The target is an archaeal FeoA family protein: MNSCGSISGGGLPLAFLLEGEEGNVVEVRGGRGLAQRLSEMGLTPSTKVLVLRSCPQGPMLISFRGSRIALGRGITMKILVSRLEGP

The starting binder is a nanobody, numbered sequentially along its chain: EVQLVESGGGLVQPGGSLTLSCAASGFSVSNKKMAWYRQAPGKKRELVAGITADNPTFYMDSVKGRFTISRDNAKNSVYLQMNSLRAEDTAVYYCATNSPYDYDEDDDSPGKALWGQGTLVTVSS

Here is the predicted structure of the unmutated complex.
Amino acid sequence: MNSCGSISGGGLPLAFLLEGEEGNVVEVRGGRGLAQRLSEMGLTPSTKVLVLRSCPQGPMLISFRGSRIALGRGITMKILVSRLEGP
Amino acid sequence: EVQLVESGGGLVQPGGSLTLSCAASGFSVSNKKMAWYRQAPGKKRELVAGITADNPTFYMDSVKGRFTISRDNAKNSVYLQMNSLRAEDTAVYYCATNSPYDYDEDDDSPGKALWGQGTLVTVSS
């Protein structure tokens, strides 16, 4: 019997989503300061994000709530998401 | 034309090992985010392992310590070494990356991933 009904513990870093994939933010690692800054931009747990562009050595461009932001690779490694199967 | 072709799937007993290969043609894997996904019968496709150009790898929790993703730029290929296989690892395994095609300048839509056709791994006694 598995316990796959839990939301926590199933996340992967946002950095590993491919272009066109979506995910719901599960948690932000990296301490209170980073979590606060992301929360001020509206990137909070349960927020759905869509990867628009992902540069190999540059920022990832994501969309959420009608807004777009570019996130550096270090930050995208600290945002855990629950991947949504598309389309 | 670009494509990804997976190979190396097969039937293996629990505890066994397999190496999956993903050969790319029409573009270089050397600076691409590459990933292995799998889809078991009746389940959604899930990310198994990923590798970025110069950055660390990712593994889903259930495969950490058992699976290893690697890249061979000379062979333009990505591999998934799977050890200590379990029945729950039975699935079709796919290789994927971001599309190497250019986007239209007036296209604000999200990019699209490029997928292989998949290779079946069956773990059964």
């Amino acid at each position: 019997m598995n316990s796959c009904g839990s939301i926590s513990g199933g996340g992967l870093p946002l950095a590993f989503l491919l272009e066109g994939e979506e995910g719901n933010v599960v948690e932000v690692r990296g301490g209170r300061g980073l979590a606060q800054r992301l929360s001020e931009m509206g990137l909070t747990p349960s927020t759905k994000v869509l990867v628009l562009r992902s540069c190999p050595q540059g920022p990832m461009l994501i969309s959420f709530r009608g807004s777009r932001i570019a996130l550096g690779r270090g930050i995208t490694m600290k945002i855990l998401v629950s991947r949504l199967e598309g389309p | 034309e670009v494509q990804l072709v997976e190979s190396g799937g097969g039937l293996v007993q629990p505890g066994g090992s397999l190496t999956l290969s993903c050969a790319a043609s029409g573009f270089s894997v050397s600076n691409k985010k590459m990933a292995w996904y799998r889809q078991a019968p009746g389940k959604k496709r899930e990310l198994v392992a990923g590798i970025t150009a110069d950055n660390p790898t990712f593994y889903m929790d259930s495969v950490k310590g058992r699976f290893t993703i690697s890249r061979d730029n000379a062979k333009n290929s990505v591999y998934l070494q799977m050890n200590s296989l379990r029945a729950e690892d039975t699935a079709v395994y796919y290789c994927a990356t971001n599309s190497p095609y250019d986007y239209d300048e007036d296209d604000d839509s999200p990019g699209k991933a490029l997928w292989g056709q998949g290779t079946l791994v069956t773990v059964s006694s």

All structures and binding effects here are model predictions, so experiments might show something different.

What do the binder mutations K32→R and N98→D do, given that K32 has no steady contact, while N98 rests against target L18 and E19 and hydrogen-bonds to the E19 backbone?

Predicted binding is improved, and both are kept. R32 also lacks a steady contact. D98 retains the old contacts and adds a hydrogen bond to target S54, while binder S99 and W115 now reach target E19 and L18, respectively. These gains may outweigh the repulsion between D98 and E19.

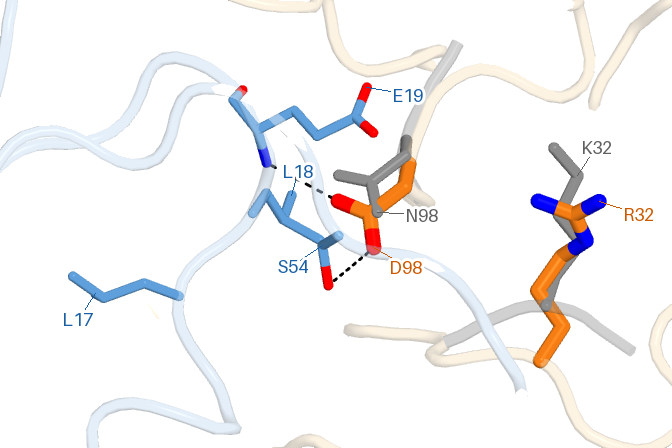
N98→D and K32→R with target L17, L18, E19 and S54; old side chains are gray, new ones orange and target residues blue. Only one of the repeated predictions is pictured each time, with dashes for its possible hydrogen bonds; the text counts only contacts that most of the models share.

Binder T97 grazes target L18, P110 lies against L50 and L52, and G111 pairs its backbone with G20 and L52. What follows from T97→L, P110→L and G111→Y?

This mutant is far less likely to bind, by the model, than the best design so far. No reliable complex emerges, perhaps because replacing rigid proline and flexible glycine with bulkier residues distorts the CDR3 loop.

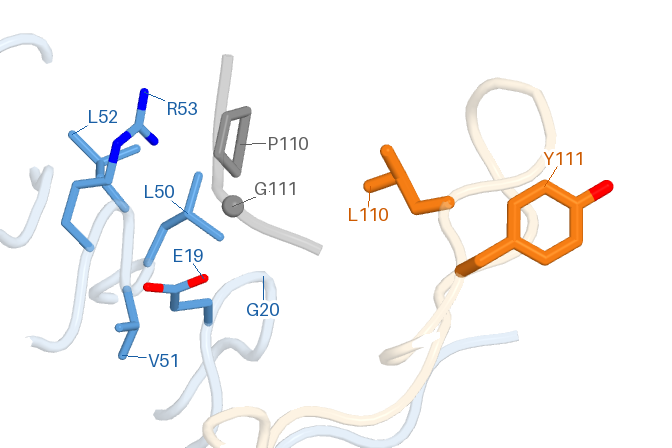
P110→L and G111→Y overlaid on the earlier structure, near target G20, L50 and L52.

How does K33→G, with I51→L, T57→V and D107→S, fare? Binder K33 hydrogen-bonds to target S54 and the A15 and L17 backbones, and touches F16 and L18. I51 and T57 graze target F16, and the D107 backbone bonds to target R53.

The set is predicted to be very harmful, leaving the binder's placement uncertain. Losing lysine's amino group, which can donate several hydrogen bonds at once, is a plausible cause.

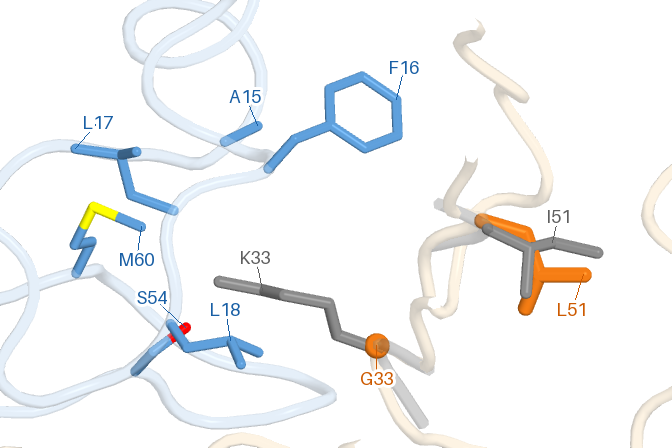
K33→G and I51→L overlaid on the earlier structure, near target A15, F16, L17 and S54.

What if P110→L and G111→Y, at the contacts with target G20, L50 and L52, come with K112→Y, replacing a lysine that grazes target E19?

Predicted binding is reduced. Y111 keeps the backbone bond to target G20, Y112 leans on G20 and A113 bonds to the target's E19 backbone. However, L110 and Y111 both lose target L52, which probably costs more.

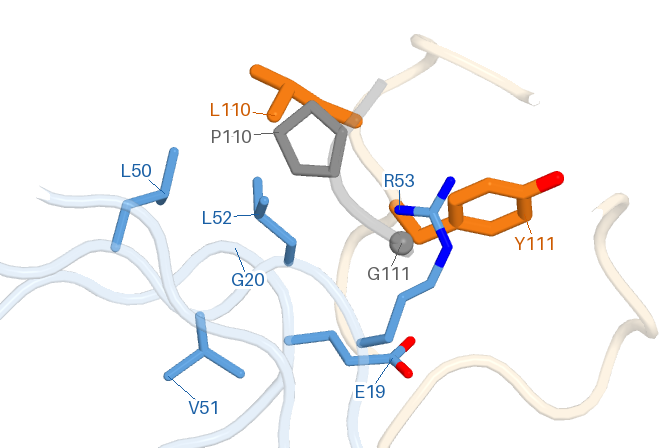
G111→Y and P110→L with target E19, G20, L50 and L52.

Binder A53 grazes target P56 and R73, binder P56 grazes F16 and M77, D108 forms a salt bridge with target R68, and P110 meets target L50 and L52. What do A53→G, P56→S, D108→T and P110→V bring?

Together they are predicted to be helpful, and all four carry forward. T108 still touches target R68 and V110 target L52, but the salt bridges to target R68 and R73 disappear, as does binder G111's bond to G20. The contacts do not explain the gain.

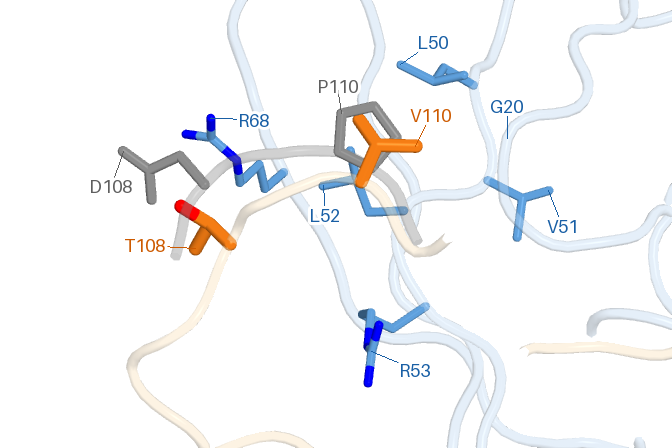
P110→V and D108→T with target L50, L52, R53 and R68.

What happens with A96→V, D98→I and Y101→W, where A96 skims target L18, D98 bonds to target E19 and S54, and Y101 has no steady partner?

Predicted binding is sharply reduced, with no dependable structure. Isoleucine's side chain cannot hydrogen-bond, so losing the link to target S54 may contribute.

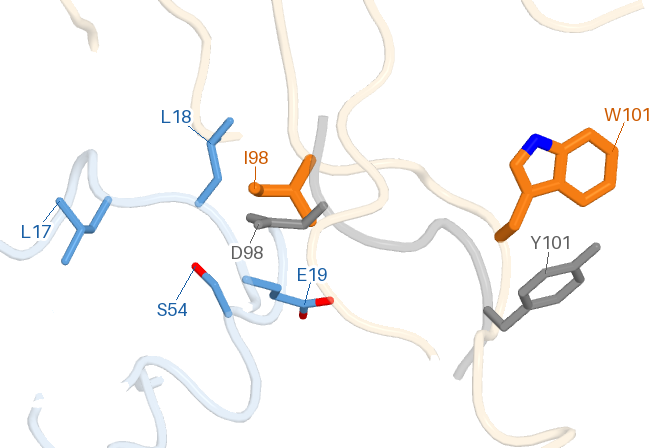
D98→I and Y101→W with target L17, L18, E19 and S54.

Binder F58 sits against target L12 and F16, and D98 bonds to target E19 and S54. How do F58→I and D98→F affect the design?

By the model, it becomes much less likely to bind and has no clear docking position. Position 98 probably suits a small polar group better than a phenyl ring, though losing the ring at 58 could also matter.

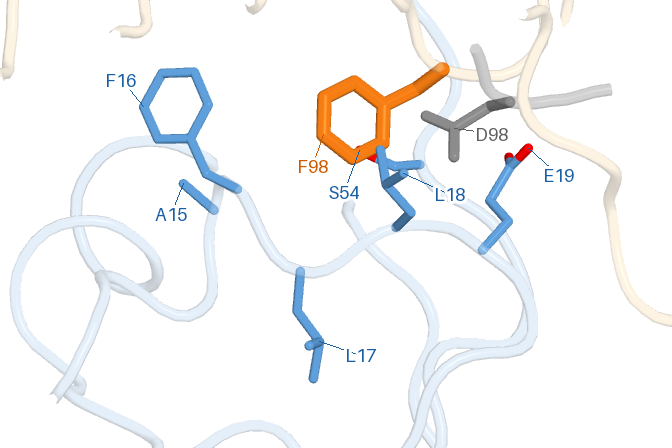
D98→F with target L18, E19 and S54.

What about S99→A, T108→S and G111→S, when the S99 and G111 backbones bond to target E19 and L52, respectively, and T108 touches target R68?

This mutant is predicted to be harmful. A99 keeps its backbone bond, but S108 loses target R68, and S111 trades the bond to target L52 for contact with E19. Glycine may allow a backbone shape that serine disfavors.

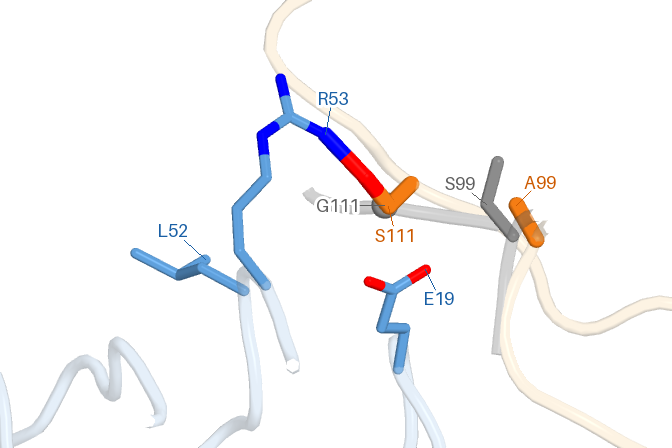
G111→S and S99→A with target E19, L52 and R53.

Binder R32 brushes target P56, T97 brushes L18, D98 bonds to E19 and S54, and Y103 rests on R53 and C55. What results from R32→F, T97→M, D98→Y and Y103→K?

Predicted binding is greatly reduced, and no trustworthy complex forms. Tyrosine may crowd the site at 98, and K103 could repel target R53.

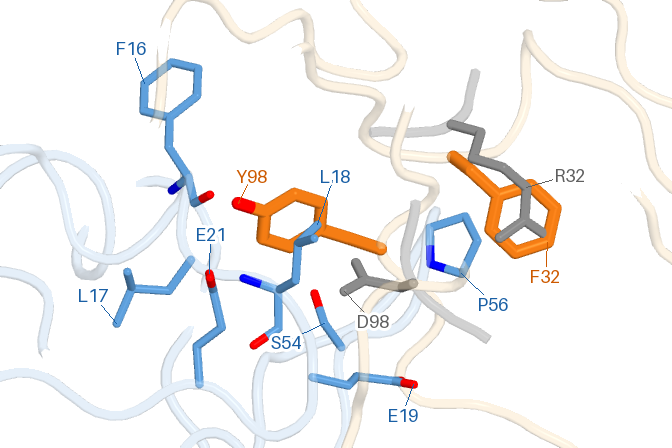
D98→Y and R32→F overlaid on the earlier structure, near target E19, S54 and P56.

How does the binder respond to K33→W, S99→N, D102→E and G111→L? K33 bonds to target A15, L17 and S54, S99 to target E19 and G111 to target L52, while D102 has no steady contact.

The combination is predicted to be strongly harmful. Its contacts are uncertain, but tryptophan is unlikely to reproduce lysine's bonds, and L111 may disturb the backbone pairing.

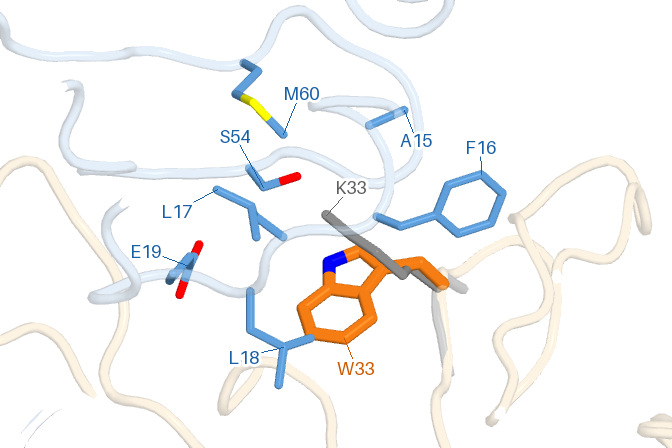
K33→W overlaid on the earlier structure, near target A15, L17 and S54.

With binder T108 against target R68 and V110 against target L52, what do T108→Q and V110→A change?

Predicted binding is essentially unchanged, and neither is kept. Q108 only skims target L52 and R68, while A110 meets L50 and L52. Binder D54 regains its salt bridge to R73, and G111 its bond to G20, so gains and losses may cancel.

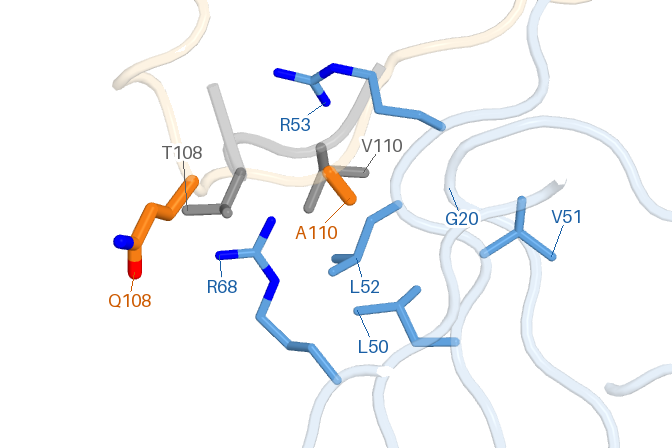
V110→A and T108→Q with target L50, L52 and R68.

What is the effect of S56→G, D102→Y and A113→G, given that S56 grazes target F16, D102 lacks a steady partner and A113 rests on target L18?

The mutant is less likely to bind, by the model. G56 still grazes F16 and Y102 finds no partner, but G113 loses L18. Removing alanine's methyl group from this hydrophobic contact is the likeliest cost.

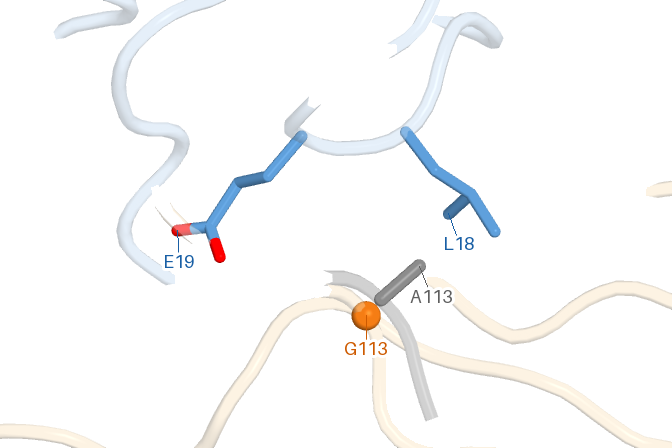
A113→G with target L18 and E19.

Binder K33 and D98 both bond to target S54 and nearby backbone, T97 skims target L18, and S99 bonds to target E19. What comes of K33→T, T97→W, D98→R and S99→N?

They are predicted to be severely harmful, with no convincing bound arrangement. Threonine is probably too short to replace lysine, and arginine too long for aspartate's place.

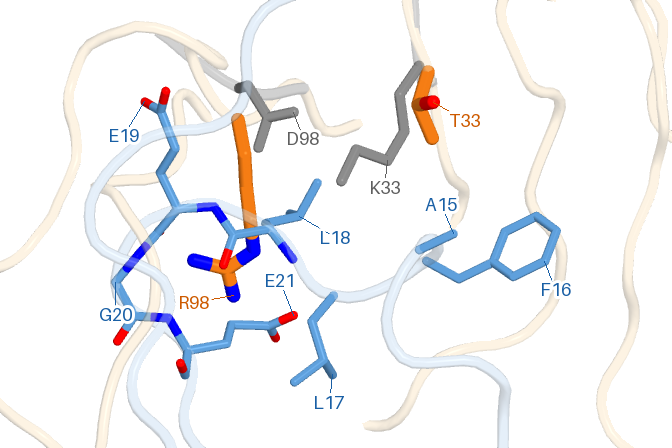
K33→T and D98→R overlaid on the earlier structure, near target A15, L17, L18 and E19.

How do K33→M, G50→M and V110→H fare, where K33 bonds to target A15, L17 and S54, G50 brushes target F16 and V110 touches target L52?

Binding becomes far less likely, by the model, which cannot place the binder reliably. Methionine approaches lysine's length but lacks its amino group, suggesting that shape is not enough, although added bulk at 50 or 110 may contribute.

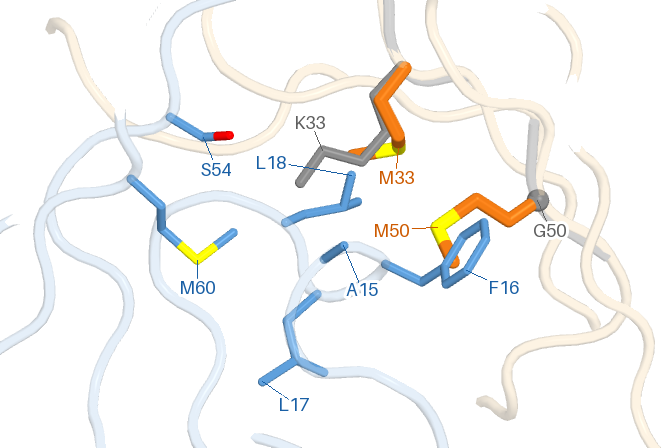
K33→M and G50→M overlaid on the earlier structure, near target A15, F16, L17 and S54.

Binder N31 grazes target P56 and Q57, T52 touches target F16, and F58 touches target L12 and F16. What do N31→G, T52→L and F58→Y do?

Predicted binding is improved, making this the best design so far. G31 and Y58 keep the same partners, while binder L52 spans target A15, F16 and R73, and binder D54 again pairs with R73. Leucine's broader nonpolar surface may explain the gain, though no mutant isolates it.

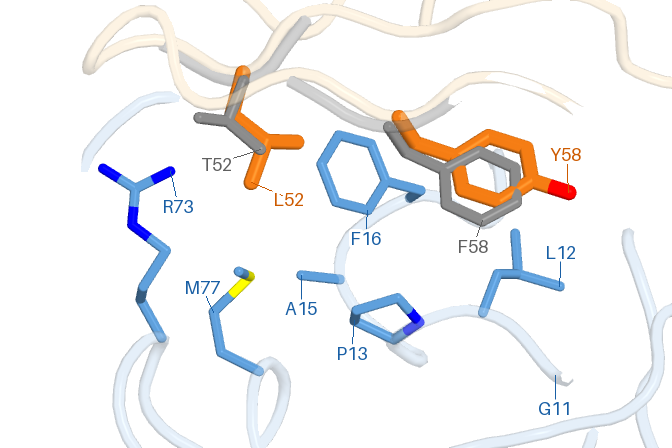
F58→Y and T52→L with target L12, A15, F16 and R73.

What follows from L52→T, S56→I and T108→P, when binder L52 covers target A15, F16 and R73, S56 skims F16, and the T108 backbone bonds to target R68?

Predicted binding is steeply reduced. T52 retains only target F16, I56 makes just glancing contacts, P108 loses target R68, and binder S109 loses its bond to target R53. Thinner packing and a proline-constrained loop may both be responsible.

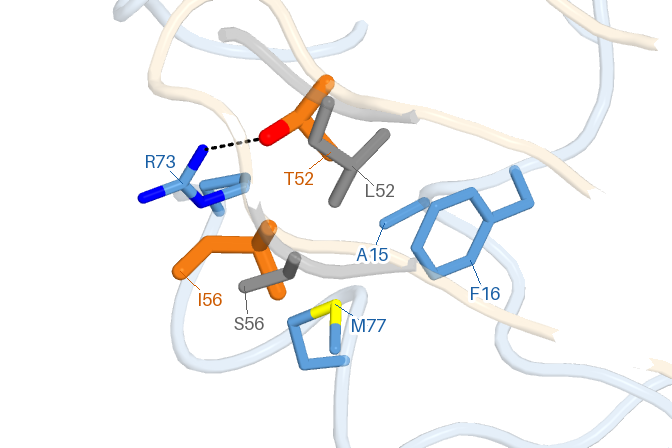
L52→T and S56→I with target A15, F16, R73 and M77.

The best design overall carries N31→G, K32→R, T52→L, A53→G, P56→S, F58→Y, N98→D, D108→T and P110→V. By the model, it has a confident interface and is far more likely to bind than the starting nanobody: EVQLVESGGGLVQPGGSLTLSCAASGFSVSGRKMAWYRQAPGKKRELVAGILGDNSTYYMDSVKGRFTISRDNAKNSVYLQMNSLRAEDTAVYYCATDSPYDYDEDDTSVGKALWGQGTLVTVSS

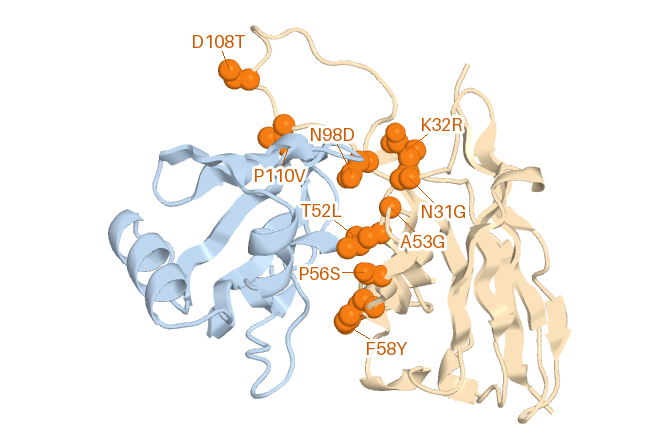
The final complex, with the target pale blue, the binder pale orange and side chains that differ from the start as orange spheres.

The predictions favor a binder with lysine at 33 and aspartate at 98, hydrogen-bonding to target S54 and the backbone of A15, L17 and E19. Around them, they favor leucine at 52 and an aromatic ring at 58 over target F16, with binder Y37, A113 and W115 covering target L18. In CDR3, a compact valine or alanine at 110 and glycine at 111 suit the target strand at L52, while the neighboring binder backbone bonds to target R53 and R68.

The predictions disfavor replacing binder K33 or G111, putting hydrophobic or large residues at 98, adding bulk at 110, trimming A113 and placing proline at 108. Since every mutant combines several mutations, each of these preferences remains an inference.